Designing a minibinder against a bacterial HTH deoR-type domain-containing protein

The target, a bacterial HTH deoR-type domain-containing protein, has this sequence: MKGSERRKELIGWLETEGSLSLLDIVERFGISKMTAHRDLEALEARHALKRIHGGAVALEKPATAPAAATAAPLPSFTGTAQGSCVICFRPTGQHLLYSLTLNNGEQRLTCCPHCGVSAHLMLGDQVAMALTADYLTGRPHPVQGSFFVLGSAAVPCCRPSILTFEDQAMAQRFQTGFGGTLGRLEDAIGYLQEEMSLHREGEGCPHCAGQARRD

The starting minibinder is: QIENMSWNYFLYLMSKLMSPEDFNDFRDDMHDEATGSPEEKRQQVIEGLQEEFPDVFEEIIEKWEEAKRRQ

A model of the two together, with the target as the first chain:
């Protein structure tokens, strides 16, 4: 049984039972305690269950209630920001947070907005929402309302650099000092698609002369 | 070592050549099961793709080799 199939079956079983012990999981799937721990850790990191001592409990799903019309609380990251980037495997953290919540409620972590936008592009309409940290203040905010600086001289993680800002005026000031192009999520997606195309063609493309890593 | 751009192109091709379900399940499996440095994990993804989706792997390799020959 593949790991993804096992984890899906585990979630379905856990939802039926409400809770499972580690030994229940080991016996049911014929796996080691180490593998069972890894499964529970991965699923908790994705916000698919809650670990307890010696097992796991199902997350309480809210009744299928529509979003309240009241003023929503300030968006906050409610899981752990520490993990492994789903794109490049580098460590993740709060300072460059870019997390994606999928339509099924599961979460995926990326190490920085470069990989975050890459994941957004590759996952497409499976992404229900995403949160990112303002590069200057560290405040989490929804990606849909974020201002992006694309390709600045500041490269705190992956190349090409993509940085996110909650405030447009501060993004403009940053761009003035460090270069790059201002945009929104759609501009960032387009930027990465173009960068991928140029690097593919840049193995022989004249537009990429002087930027080439093909030598 | 694969550069970030080359790795992103590899993943992008996977995302275009695989169904969304297969891509996501494979990526989640490798993310959860790969071990070692980030570079070693990326290599395990490449090897896993060749084992589980050999047709996808061969198409990616053909596109990569074709691009190298144009240089």
């Amino acid at each position: 049984m593949k790991g993804s199939e096992r984890r899906k079956e585990l979630i379905g079983w856990l939802e039926t039972e409400g809770s499972l012990s580690l030994l229940d999981i080991v016996e049911r799937f014929g796996i080691s305690k180490m593998t069972a721990h890894r499964d529970l850790e991965a699923l908790e990191a994705r916000h698919a269950l809650k670990r307890i001592h010696g097992g796991a409990v199902a997350l309480e799903k809210p009744a299928t209630a529509p979003a309240a019309a009241t003023a929503a609380p300030l968006p906050s990251f409610t899981g752990t920001a520490q993990g492994s980037c789903v794109i490049c495997f580098r460590p993740t953290g709060q300072h460059l947070l870019y997390s994606l919540t999928l339509n099924n409620g599961e979460q995926r972590l990326t190490c920085c907005p470069h990989c975050g936008v890459s994941a957004h592009l590759m996952l497409g309409d499976q992404v229900a929402m995403a949160l990112t940290a303002d590069y200057l203040t560290g405040r989490p905010h929804p990606v849909q309302g974020s201002f992006f600086v694309l390709g600045s001289a500041a490269v705190p993680c992956c190349r090409p650099s993509i940085l996110t800002f909650e405030d447009q005026a501060m993004a403009q000031r940053f761009q003035t000092g460090f270069g790059g192009t201002l945009g929104r999520l759609e501009d960032a997606i387009g930027y990465l698609q173009e960068e991928m195309s140029l690097h593919r063609e840049g193995e022989g493309c004249p537009h990429c002369a002087g930027q080439a890593r093909r030598d | 070592q694969i550069e970030n751009m080359s790795w992103n192109y590899f993943l992008y091709l996977m995302s275009k050549l695989m169904s969304p379900e297969d891509f996501n399940d494979f990526r989640d499996d490798m993310h959860d099961e790969a071990t070692g440095s980030p570079e070693e994990k990326r290599q395990q993804v490449i090897e896993g793709l060749q084992e589980e989706f050999p047709d996808v792997f061969e198409e990616i390799i053909e596109k990569w080799e074709e691009a190298k020959r144009r240089q």

All structures and shifts in binding described here are computed predictions, and none was checked by measurement.

What happens when the binder takes the changes D25->E/K41->R/L49->V/Q71->R? Predicted affinity is much lower, and no reliable binding pose emerges. Binder D25 had formed a salt bridge with target K8, and binder K41 had rested against target F89, while positions 49 and 71 made little or no contact. Every charge is preserved at 25 and 41, so side-chain length or shape may matter, though no single change can be blamed.

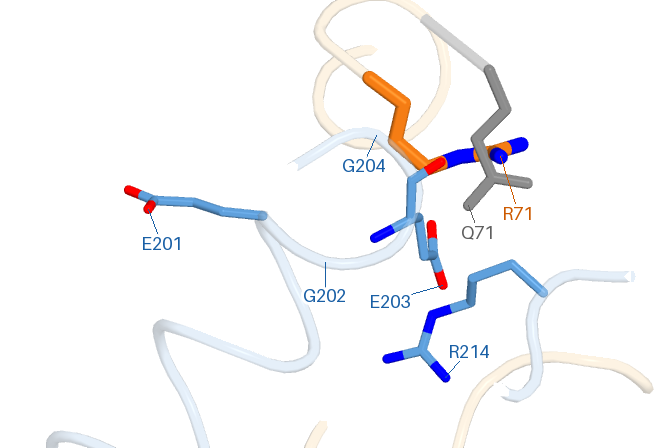
Binder Q71->R is overlaid near target E203, G204 and R214, with the old side chain gray, the new one orange and target residues blue. Only one of the repeated predictions is pictured each time, with dashes for its possible hydrogen bonds; the text follows the consensus of the predictions, so the two can differ.

How does the starting design respond to N4->D/E21->V/D32->N/E33->R? The calculation strongly disfavors this mutant. Binder D32 had paired with target R7 and R46, and binder E33 with R7. Neutral N32 and positive R33 hold neither arginine, the pose shifts, and binder D25 and D28 lose salt bridges too. This suggests that the acidic face of the binder's second helix positions it on the target.

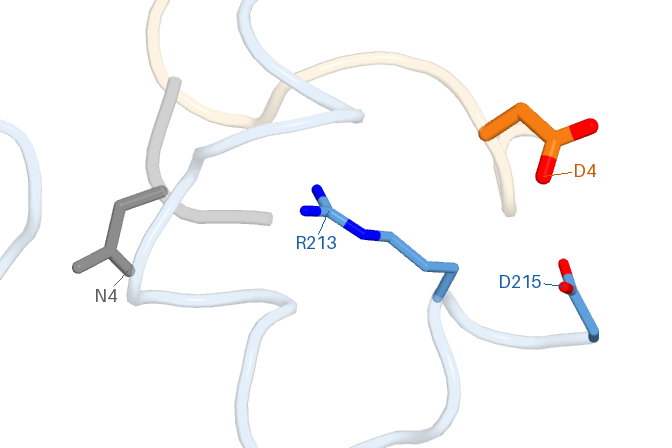
Binder N4->D is overlaid near target R213 and D215.

And with N8->H/F23->Y/D29->S/K68->S? Predicted affinity is lower. In the first helix, H8 trades a hydrogen bond to target H114 for one to S118 and packs against I87 and C115. However, binder Y23 only grazes target M122, where phenylalanine had packed, and binder S29 gives up aspartate's hydrogen bonds to target S4 and salt bridge to R7. The pose moves, and these losses plausibly outweigh the new packing.

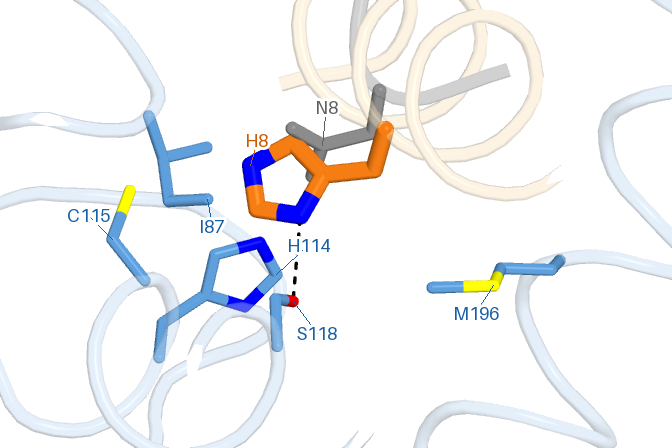
Binder N8->H is shown with target I87, H114, C115 and S118.

What does N4->G/N8->H/D32->E/E52->Q do? It is heavily disfavored by the calculation. Binder E32 remains acidic, yet in the shifted pose it bridges neither target R7 nor R46. Binder Q52 loses the salt bridge to target K2, while binder H8 lies against target I87 and H114. The extra methylene at 32 may misplace the carboxylate, a reminder that salt bridges need geometry as well as charge.

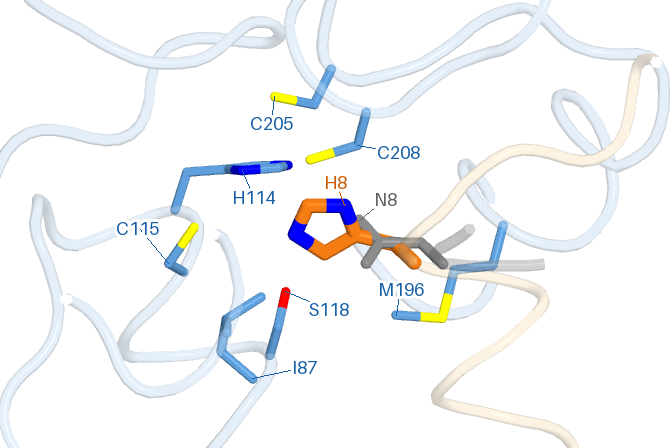
Binder N8->H appears among target I87, H114, C205 and C208.

How does F23->L/D25->F/D32->L/K41->E fare? Predicted affinity falls steeply, with no dependable pose. Greasy side chains replace the binder aspartates that paired with target K8, R7 and R46, and they cannot offset those positive charges. The mutant also alters the binder residues that packed against target M122 and F89, so several footholds are disturbed at once.

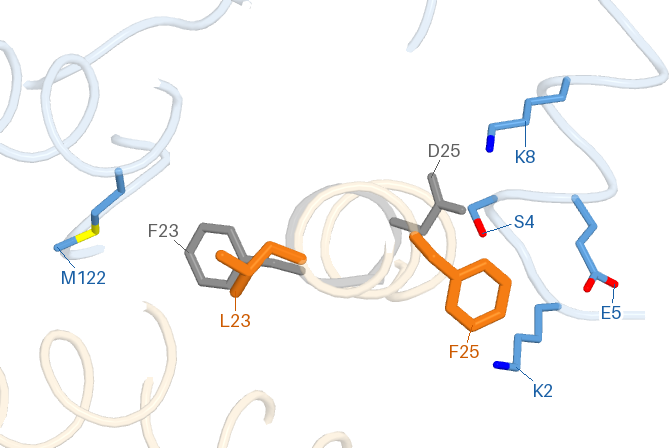
Binder D25->F and F23->L are overlaid beside target S4, K8 and M122.

What about N4->G/W7->H? The calculation favors it, and it becomes the working design. Binder position 4, in the opening loop, has no stable target contact before or after. Binder W7 had hydrogen-bonded to the backbone of target I87, which H7 only brushes, and binder N8 gains a hydrogen bond to target S118. A smaller ring or a more flexible loop may let the first helix settle differently, but the two changes cannot be separated.

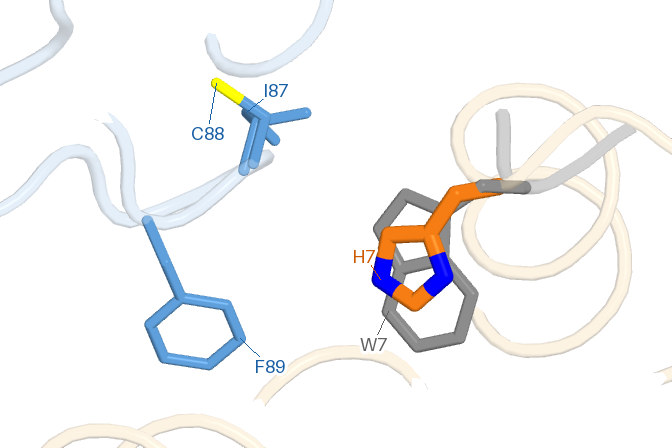
Binder W7->H is shown beside target I87, C88 and F89.

Where does P20->N/H31->Q/I46->V/E59->R lead? Predicted affinity is higher, and all four changes join the working design. Binder P20 had hardly reached target Q126, whereas N20 packs against it and makes a hydrogen bond that proline's side chain cannot. Binder Q31 keeps histidine's bond to the backbone of target S84 and its packing on V86 and F89. Binder positions 46 and 59 make no lasting contact, so the new amide pairing is a plausible, unproven contributor.

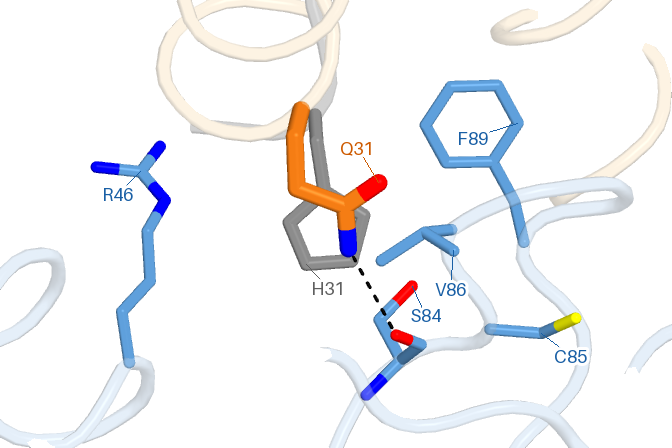
Binder H31->Q is shown with target S84, V86 and F89.

What follows from M5->I/L11->V? Predicted affinity is essentially unchanged, and the working design stays. Binder L11 had spanned target I87 and M122, but the shorter valine reaches only M122, and binder I5 finds no steady partner. Binder R27 gains hydrogen bonds to the backbone of target V86 and I87, while binder N20 loses its bond to Q126. Gains and losses appear to cancel.

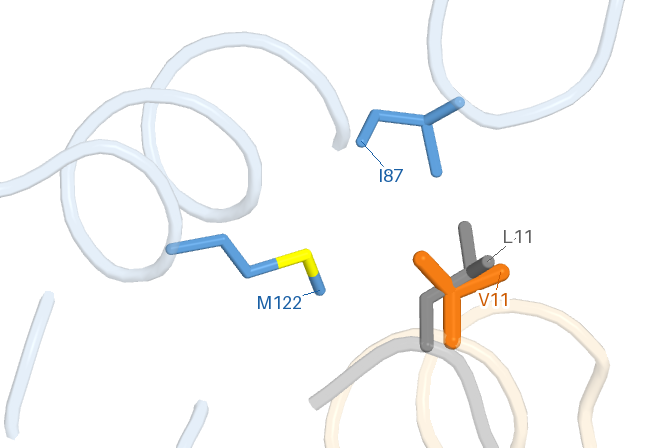
Binder L11->V is shown with target I87 and M122.

How does the calculation treat S6->H/Y9->M/D28->W/K41->Y? It disfavors the mutant sharply and finds no convincing pose. Binder D28 had lain against target R46 and formed a salt bridge with R108, which a bulky, neutral tryptophan cannot reproduce. The mutant also replaces binder Y9, which packed against target M196 and H199, and binder K41 beside target F89, so the cause may be shared.

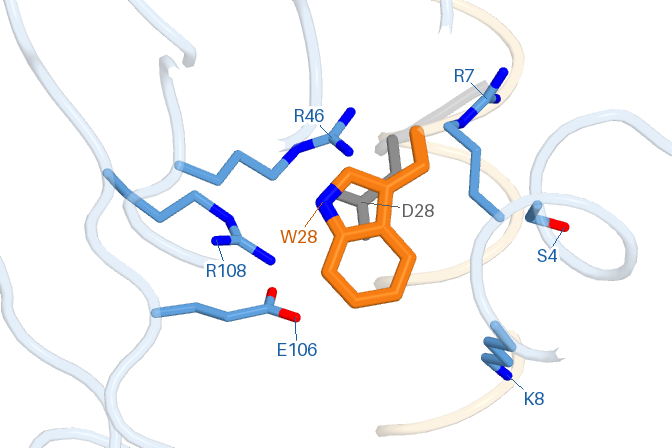
Binder D28->W is overlaid among target R46, E106 and R108.

What is the effect of E21->V/D25->F/R27->K/M30->I? Predicted affinity drops. Binder E21 and D25 had both formed salt bridges with target K8, and their hydrophobic replacements cannot. In a shifted pose, binder F25 packs against target R51 and I52, and binder K27 bonds to the backbone of V86, but binder L11 loses target I87. The new contacts seem not to repay the old ones.

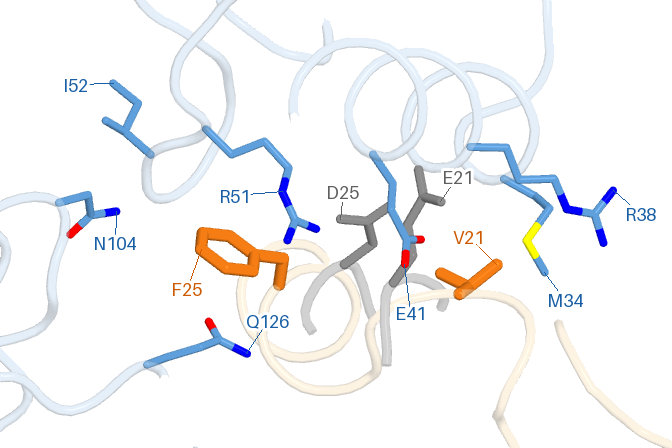
Binder D25->F and E21->V are overlaid near target R38, E41, R51 and I52.

What comes of D28->Q/K41->F? Predicted affinity is far lower, and the complex has no trustworthy pose. Binder D28 sat close to the like charge of target E106, but making it neutral also removes its salt bridge to R108. Phenylalanine at binder position 41 might seem a natural partner for target F89, yet it does not rescue the mutant. Either change, or both, could be responsible.

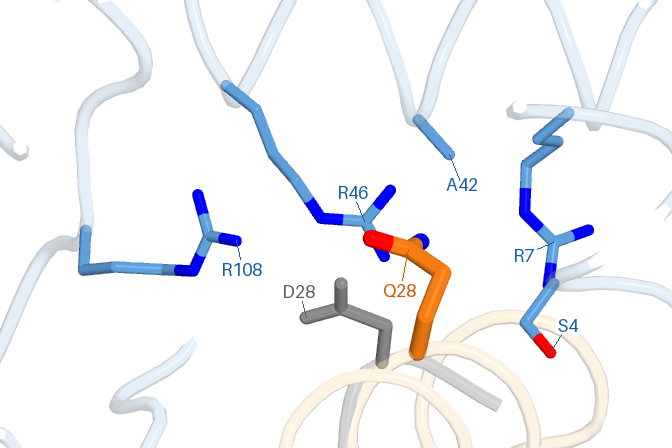
Binder D28->Q is overlaid near target R7, R46 and R108.

And Y9->F/F57->Y? The calculation is indifferent, so neither change is kept. Binder F9 still packs against target M196 and exchanges H199 for L198, while binder position 57 makes no steady contact. A few contacts elsewhere disappear, including the bond from binder N20 to target Q126. The tyrosine hydroxyl at position 9 looks dispensable.

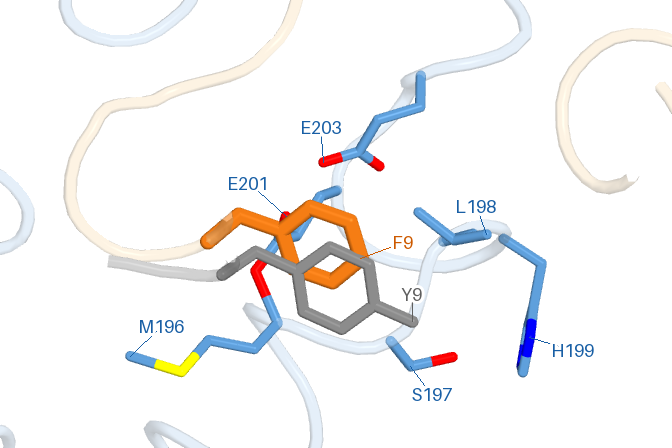
Binder Y9->F is shown with target M196, L198 and H199.

How does M5->I/E52->Q/F57->Y/A67->V compare? It is favored by the calculation and becomes the working design. Binder I5 now packs against target C208, binder S6 bonds to the backbone of target M196, and binder K68 meets target H199, which V67 no longer packs against. Binder Q52 gives up the salt bridge to target K2, evidently an affordable loss. Since M5->I and F57->Y each appeared in a neutral mutant, the gain may come from the other changes or from the combination.

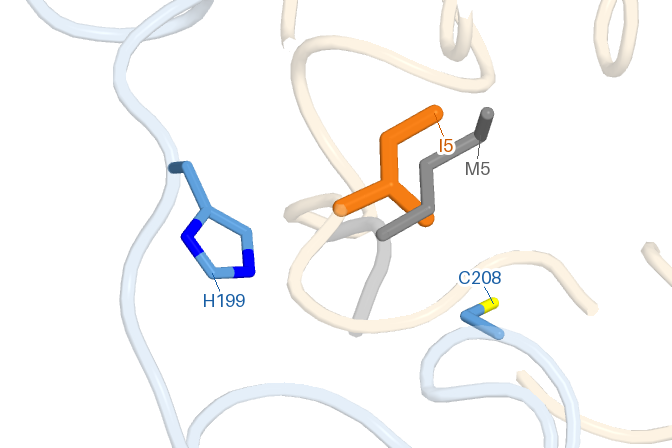
Binder M5->I is shown with target H199 and C208.

What results from E3->D/H7->Q/N20->D/V46->I? Predicted affinity plunges, and no pose is well defined. In the working design, binder E3 hydrogen-bonds to target H199, binder N20 to Q126, and binder V46 packs against H207 and C208. A shorter acid, a new charge and an extra methyl could each disturb those fits. Still, earlier designs tolerated isoleucine at 46, and the contacts do not explain the size of the fall.

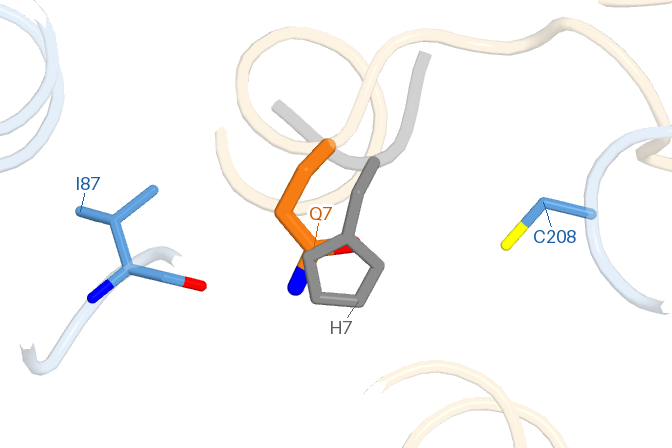
Binder H7->Q is overlaid beside target I87 and C208.

What happens with Y9->V/D29->Y/E33->D/K68->S? The calculation strongly disfavors it and yields no reliable pose. Binder D29 and E33 had both paired with target R7, but tyrosine has no charge to offer and aspartate has less reach than glutamate. Smaller side chains at binder positions 9 and 68 would probably also weaken packing against target M196, S197 and H199.

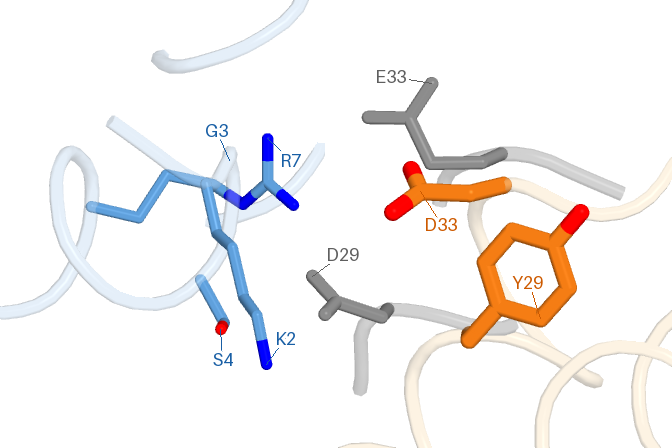
Binder D29->Y and E33->D are overlaid near target S4 and R7.

How does N24->Y/Q31->Y/P38->W/E47->D turn out? Predicted affinity is much lower, without a credible pose. Binder N24 had hydrogen-bonded to target Q126, Q31 to the backbone of target S84, and P38 had packed against target F89 and R90. Large aromatics may crowd these sites, although the ring of histidine was accommodated at 31. Binder E47 had no steady contact to lose.

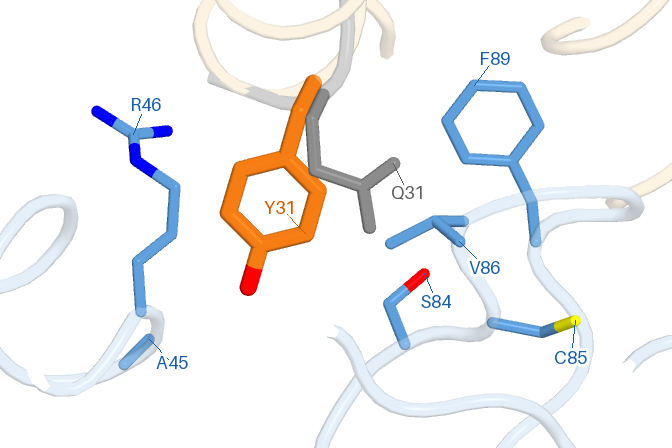
Binder Q31->Y is overlaid among target S84, V86 and F89.

The best design overall combines N4->G/W7->H, P20->N/H31->Q/I46->V/E59->R and M5->I/E52->Q/F57->Y/A67->V. Its predicted affinity is far higher than the start's, and its interface is modelled with confidence.

Its sequence is: QIEGISHNYFLYLMSKLMSNEDFNDFRDDMQDEATGSPEEKRQQVVEGLQEQFPDVYERIIEKWEEVKRRQ

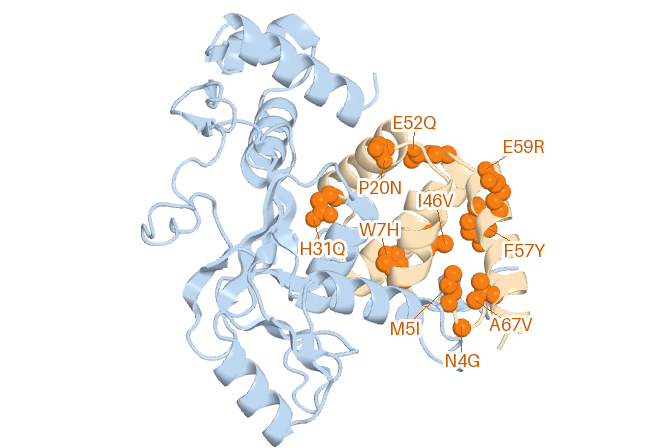
The final complex is shown with the target pale blue, the binder pale orange and side chains that differ from the start as orange spheres.

Above all, the predictions favor an acidic second helix on the binder: E21 and D25 for target K8, D28 for R108, D29 and E33 for R7, and D32 for both R7 and R46. Every mutant that altered one of these was disfavored, though always alongside other changes.

They also favor hydrophobic binder side chains at 9, 11, 12 and 23 against target I87, L121, M122 and M196, with tyrosine or phenylalanine serving at 9. Binder Q31, P38, K41, R42 and V45 surround target F89, and the amides of binder N20 and N24 bond to target Q126. Binder I5 and V46 cover target C208, while binder E3, W64, K68 and Q71 meet target H199.

The calculations argue against neutralizing or resizing the second helix's acids, replacing binder K41, or adding bulky aromatics around target F89 and the basic patch. Matching charge appears to be only part of what this target wants, with side-chain length and shape supplying the rest.